Mutating a nanobody against a CARD domain

The starting design is a nanobody that sits with all three CDR loops against a mostly helical surface of its target, a CARD domain-containing protein from therian mammals.

Target sequence: MADNILRAKRKQFINSVGEGTINGLLDELLEKKVLNQEEMERIKLVNDTVMDKARDLCDSVTRKGPQASQILLTYICNEDVYLAGVLQLS

Starting nanobody: EVQLLESGGGEVQPGGSLRLSCAASGFTMSDHAMHWYRQAPGKQREWVSTITRSGKTRYASSVKGRFTISRDNAKNTLYLQMSSLRAEDTAVYYCAKLNPGLIGSENNYYWGQGTLVTVKP

A model of the two together, with the target as the first chain:
């Protein structure tokens, strides 16, 4: 299940993701209704570092289950092919 | 259902050019990264080029400067323009798209049937 994959890749995601991909993920996850506006704003504004934003984003999506996690992983594979390679997703 | 249909392969002399096409159905191509791979006889399938959802392109070092990936979203078609072809480019060329349900698994792409490119001496 995709949430198990995201859970297994948590450390690599946090350590490897760039701010551009985090912002793209926030926009995608809001559009796909995985996150609501409040959740997106908390991840974006409450966290001071890229790694803290990544941690909050990853954990938030993982808790929402396999469908939400698949949306996150699919975005990475289609948009950030370098990160997809680091995470060994394809 | 996702279908990918490659065409445009054939025989060509060294230094020649070919344009490969991959007609897609069952999905909107502009929503996805699209890839070209190739497989020479007796060798493993190898990555050639990628165009991302946003249109960024990447190439294997062996083809950089000679091959160009592009797509026509209105026609739902992926292209590979090949120029300055060499004997080592002889292979079956495949287009590929990720199957999101298989993320993390081996063989997690949809593949076309392939189109043969032969560069003759």

Every structure and effect on binding described here is a computed estimate, and none has been measured. Residues are numbered sequentially along each chain, not by an antibody scheme.

In CDR1, Ala33 rests against target Asn78 and hydrogen bonds to it through the backbone. In CDR2, Arg53 forms salt bridges with target Glu28 and Glu79, Ser54 hydrogen bonds to that same Glu79, and Thr52 and Arg58 lean on target Val81. CDR3 lays Leu98, Pro100 and Ile103 over a patch that includes the target's Leu73, Thr74 and Cys77, while its Gly104 and Asn108 hydrogen bond to the backbone of target Leu89. Each mutant is compared with its parent, the best design so far.

The G101L, Y109Q form of the binder is predicted to grip the target about as tightly as the start. In CDR3, leucine at 101 only grazes target Gln70, as glycine does, and Gln109 gives up most of the tyrosine's contact with target Ser90. Neither mutation is kept.

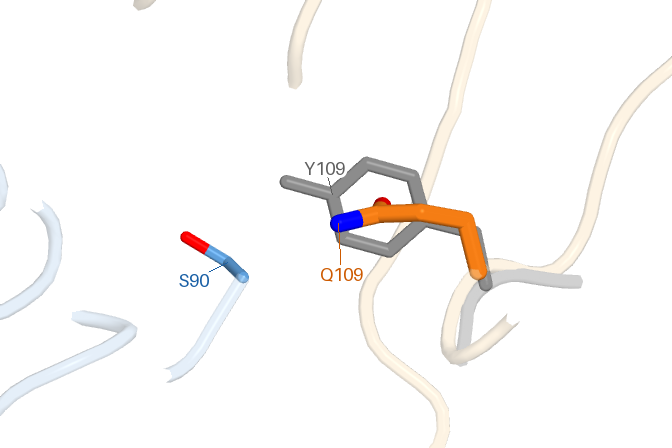
Y109Q beside target Ser90, with the old side chain in gray, the new one in orange and the target in blue. Each close-up shows one of several predicted models, with close polar atoms joined by dashes; the discussion ignores those that don't recur across predictions.

Predicted binding strength for the A33D, R53N mutant is far lower than for the parent. It has no reliable pose, so the explanation is an inference: removing the arginine that pairs with target Glu28 and Glu79 while adding an acid near target Asn78 probably suits this acidic patch poorly.

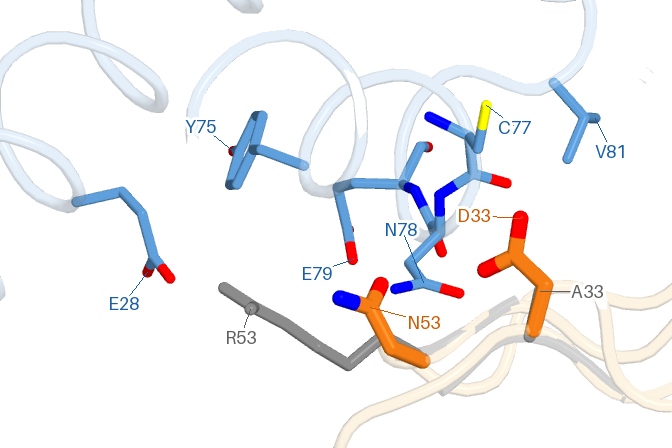
R53N and A33D laid onto the parent's pose, with target Glu28, Asn78 and Glu79 among the residues drawn.

Were the binder to take on S54N, the expected result would be a large loss of binding. Ser54 holds target Glu79 through both backbone and side chain, whereas the mutant cannot be placed with confidence. Asparagine can also donate hydrogen bonds, but may not reproduce the geometry of the short hydroxyl.

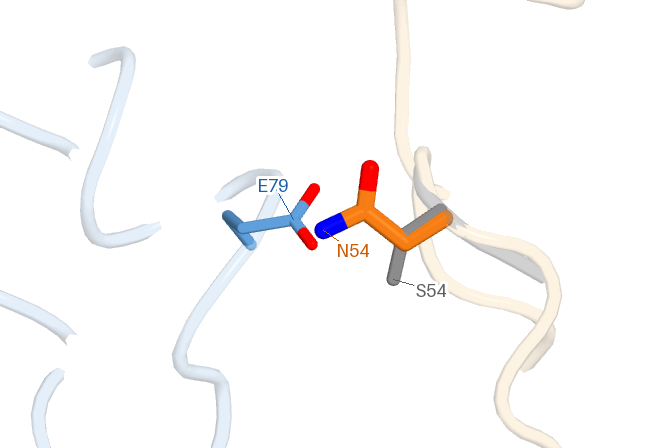
S54N laid onto the parent's pose beside target Glu79.

The K56S, G101A mutant outperforms the parent in the predictions and replaces it. Position 56 in CDR2 has no lasting target contact as lysine or serine, and position 101 still only brushes target Gln70. The contacts do not explain the gain.

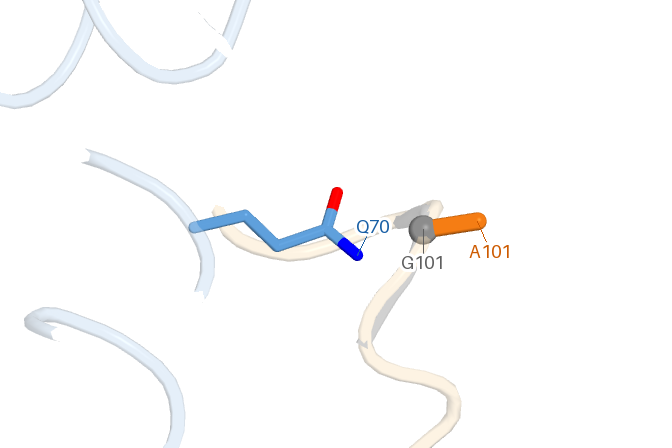
G101A beside target Gln70.

With Y109K, computed affinity improves, and the mutation is carried forward. The tyrosine lies against target Ser90, which the lysine hardly reaches, and binder Ile103 also loses contact with target Leu89. Nothing in this reduced packing accounts for the improvement.

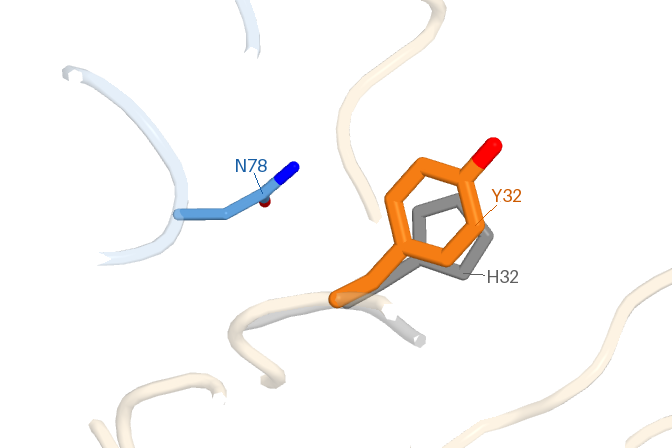
H32Y beside target Asn78.

That order needs one correction: H32Y is tried before Y109K, on the K56S, G101A parent, and its predicted affinity is about level with that parent's. In CDR1, His32 skims target Asn78 and tyrosine settles against it more fully. The added contact brings no clear benefit, so H32Y is dropped, and the parent from here carries K56S, G101A and Y109K.

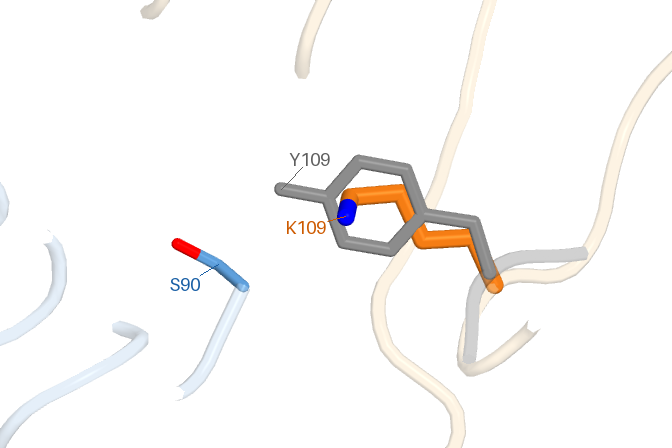
Y109K beside target Ser90.

Modelled binding strength for M29F with R58F seems level with the parent's, and neither is kept. Position 29 in CDR1 makes no steady contact either way. Phe58 keeps the arginine's contact with target Val81 and adds target Tyr82, while binder His32 and Ile103 gain contacts with target Asn78 and Leu89, respectively. Binder Arg53 loses its salt bridge to target Glu79, which may cancel these gains.

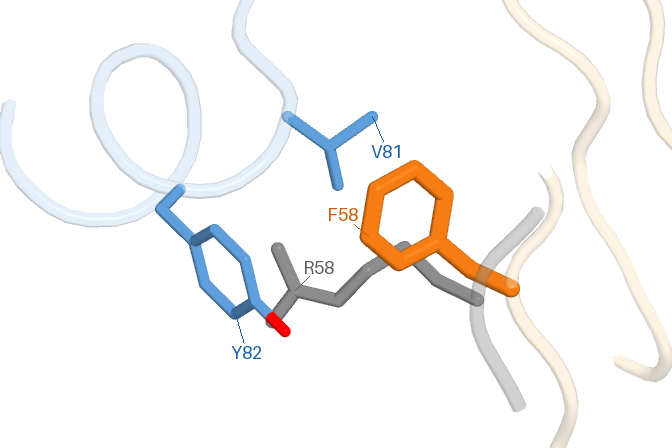
R58F beside target Val81 and Tyr82.

Were the binder to adopt A101S and K109R, the predicted result would be weaker binding. Ser101 stays at the fringe of target Gln70, Arg109 gains a hydrogen bond to target Ser90, and Ile103 recovers target Leu89. The contacts leave the loss unexplained, and show that a new hydrogen bond need not mean a better design.

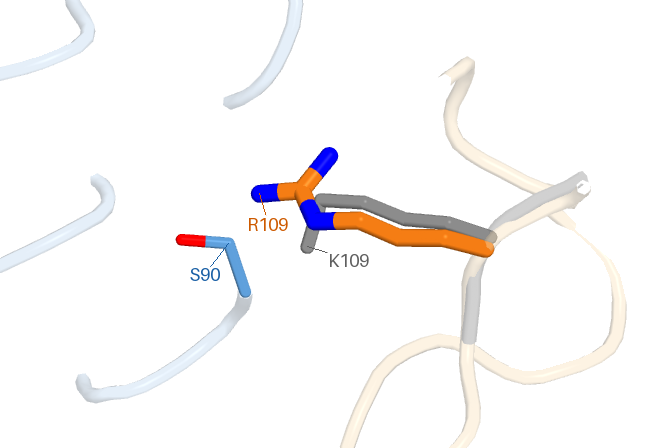
K109R beside target Ser90.

The H32F, P100M mutant ranks above the parent in predicted binding and becomes the new parent. Phe32 lies against target Asn78, which histidine only skims. Met100 keeps the proline's contact with target Thr74 and adds a backbone hydrogen bond to target Gln70, plausibly because methionine has the backbone NH that proline lacks. Nearby, binder Leu98 reaches target Ser90, and Ile103 trades target Thr74 for Cys77 and Leu89. This pair alone cannot show which mutation helps.

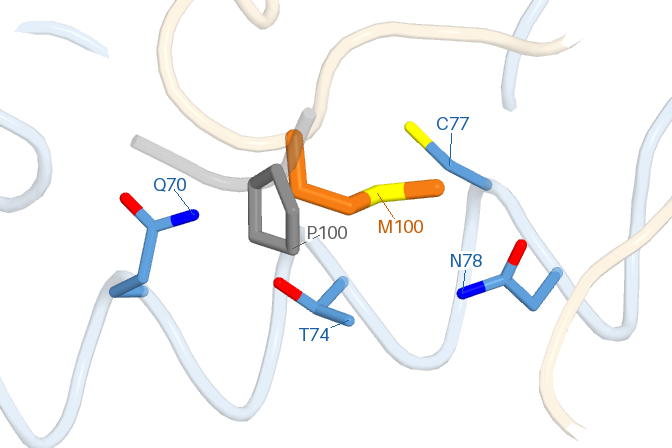
P100M among target Gln70, Thr74, Cys77 and Asn78.

With I103L and G104F, computed affinity falls far below the parent's. Ile103 touches target Leu73, Cys77 and Leu89, but leucine keeps only the first. Phe104 reaches target Ile5 and Lys9 and loses the glycine's backbone bond to target Leu89. The new aromatic contacts apparently cannot replace the close fit of the original loop.

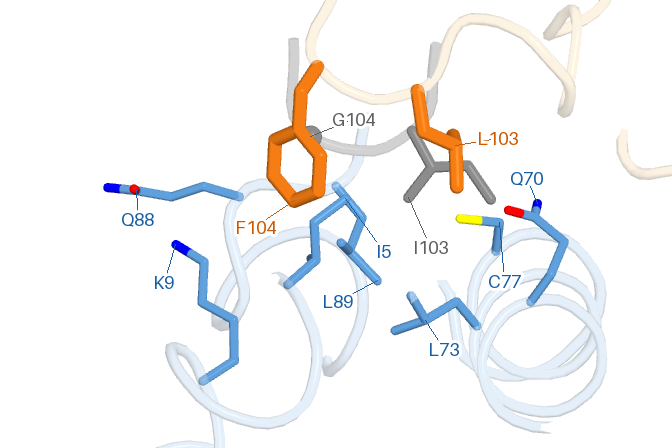
I103L and G104F, with target residues including Ile5, Lys9, Leu73, Cys77 and Leu89.

The S54G, I103L form is predicted to grip the target far less tightly. Gly54 keeps the backbone bond to target Glu79 but has no hydroxyl to offer it. Leu103 loses target Cys77, and binder Gly104, though unchanged, loses its bond to target Leu89. Either mutation could be responsible.

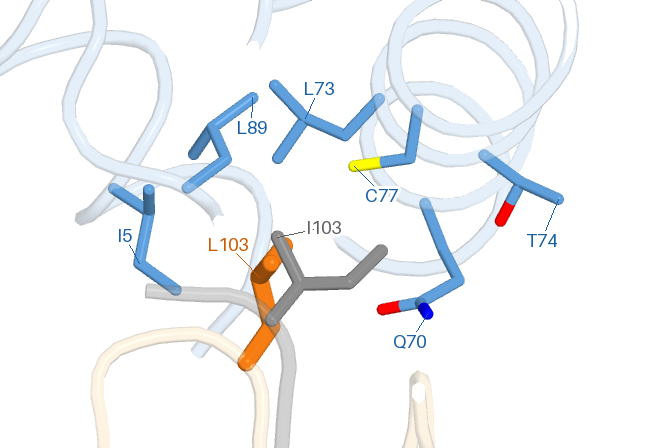
I103L, with target residues including Leu73, Cys77 and Leu89.

Computed binding strength for S56K seems level with the parent's, so Ser56 stays. Neither residue holds a contact with the target. Since undoing K56S makes little difference here, G101A is the likelier source of that pair's earlier gain.

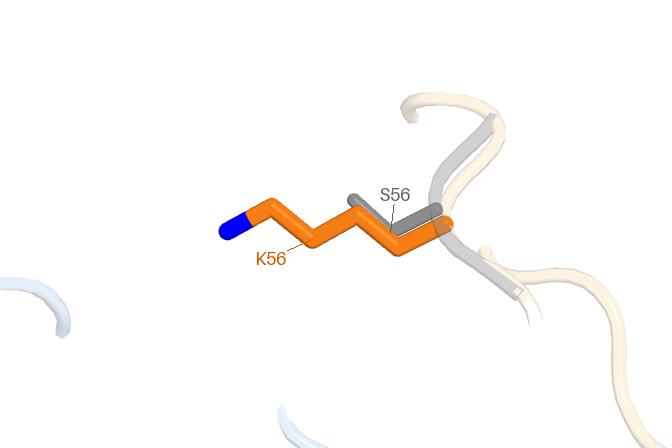
S56K, with no target residue close enough to be drawn.

Were the binder to take on M100F and G104K, a large loss of binding would be expected. No dependable pose emerges. In the parent, these positions make backbone bonds to target Gln70 and Leu89, and bulkier side chains may keep CDR3 from seating closely enough to form them.

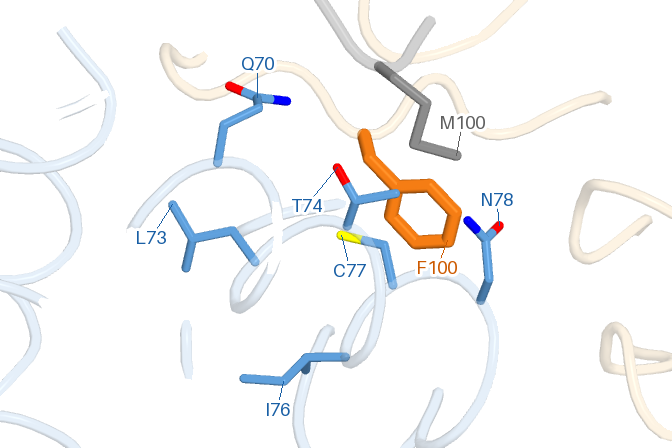
M100F laid onto the parent's pose, with target residues including Gln70, Leu73 and Thr74.

The T50S, L98F mutant underperforms the parent in the predictions. Position 50 in CDR2 touches target Val81 as threonine or serine, and Phe98 adds target Leu89 to the leucine's contacts with target Cys77 and Ser90. The contacts give no clear cause, though the larger ring or the missing methyl group may worsen the fit.

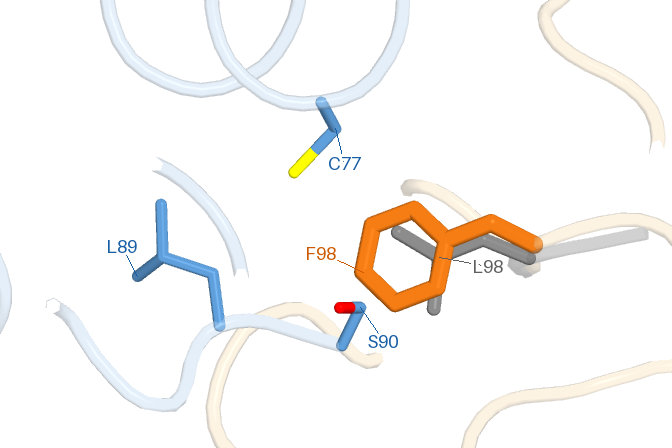
L98F beside target Cys77, Leu89 and Ser90.

With A33W and T50V, modelled affinity drops steeply, and the binder's placement becomes uncertain. Ala33 lies close enough to target Asn78 for a backbone bond, probably leaving little room for tryptophan. Valine also removes the threonine's hydroxyl near target Val81, and the two effects cannot be separated.

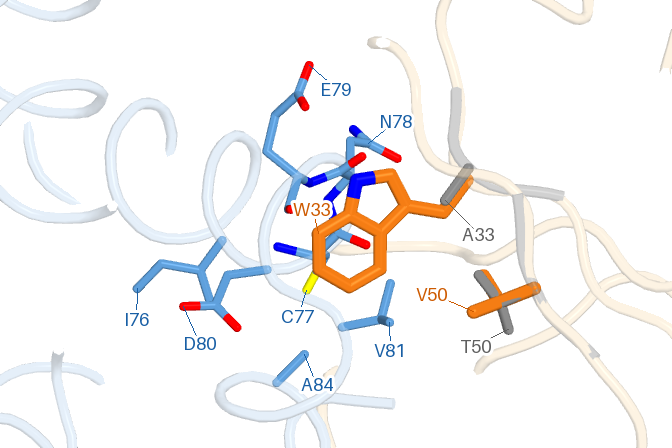
A33W and T50V laid onto the parent's pose, with target residues including Asn78, Glu79 and Val81.

The F32Y, I103M form is expected to hold the target less tightly. Tyr32 rests on target Asn78 as phenylalanine does, and Met103 meets the same target Leu73, Cys77 and Leu89 as isoleucine. With these partners unchanged, one possibility is that branched isoleucine fits the patch better than flexible methionine.

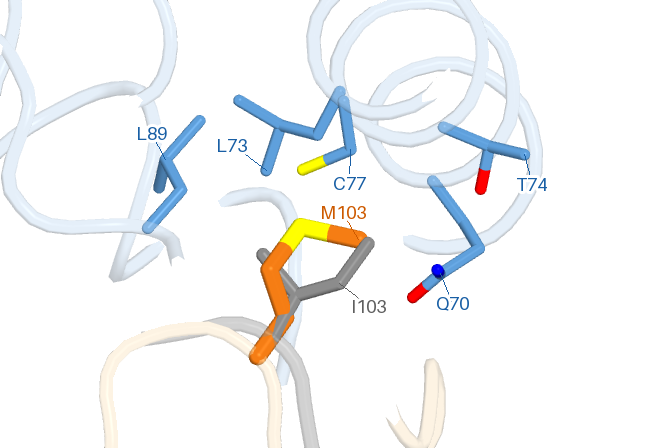
I103M, with target residues including Leu73, Cys77 and Leu89.

Predicted binding strength for M100P is lower than for the parent. Proline still touches target Thr74, but the backbone bond to target Gln70 disappears, and binder Thr50, Leu98 and Ile103 lose target Val81, Ser90 and Cys77, respectively. This single reversal supports a contribution from Met100 itself.

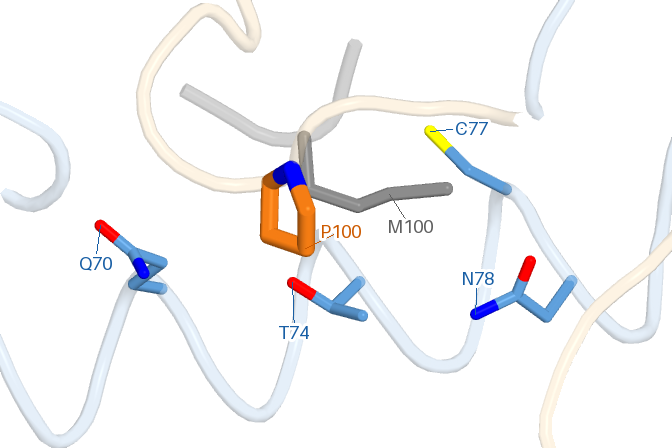
M100P among target Gln70, Thr74, Cys77 and Asn78.

F32Y alone roughly matches the parent in predicted binding, so Phe32 stays. Both rings lie against target Asn78. The hydroxyl appears to be tolerated, which points to I103M as the cause of the loss when the two are combined.

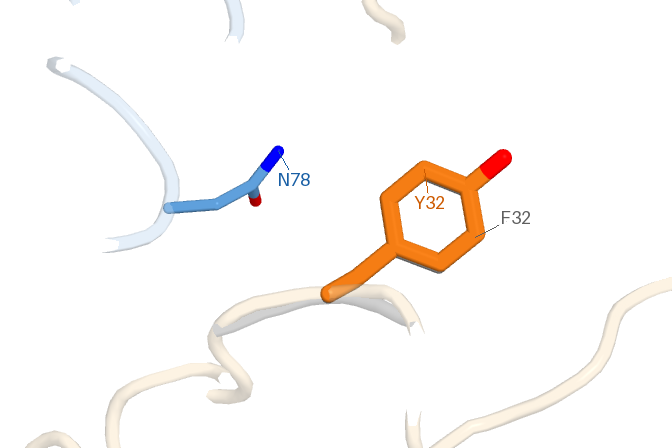
F32Y beside target Asn78.

The best design of the series carries H32F, K56S, P100M, G101A and Y109K. It is predicted to bind far better than the start, with a confidently modelled interface.

Final nanobody: EVQLLESGGGEVQPGGSLRLSCAASGFTMSDFAMHWYRQAPGKQREWVSTITRSGSTRYASSVKGRFTISRDNAKNTLYLQMSSLRAEDTAVYYCAKLNMALIGSENNKYWGQGTLVTVKP

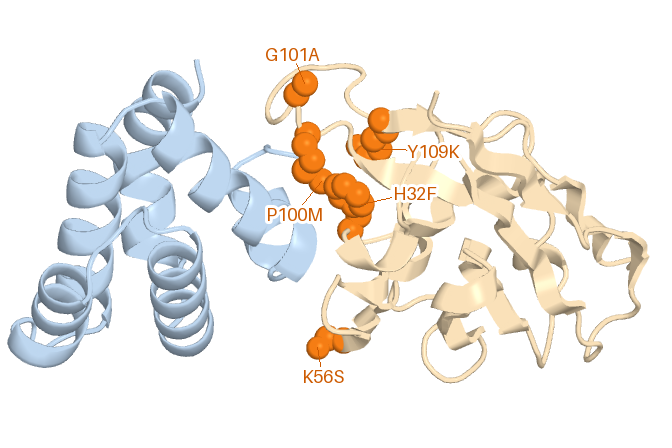
The final complex, with the target in pale blue, the binder in pale orange and the side chains that differ from the start as orange spheres.

Around the target's Glu28, Asn78 and Glu79, the predictions favor a binder with a small Ala33, a positive Arg53 and the short hydroxyl of Ser54. Every mutant that changes one of these fares far worse, although only position 54 is tested alone. Binder position 32 is more forgiving, with tyrosine about as good as histidine or phenylalanine.

Over the target's Leu73, Thr74, Cys77 and Leu89, the predictions favor nonaromatic hydrophobic side chains in CDR3: Leu98, Ile103, and methionine in preference to proline at 100, with Gly104 pairing against the target's backbone. Ala101 and Lys109 are also favored, for reasons the contacts do not reveal. The changes to avoid are those that put bulk at binder positions 33 or 104, reshape Ile103, or give up hydrogen bonds to target Glu79 and Leu89, even when they add contacts elsewhere.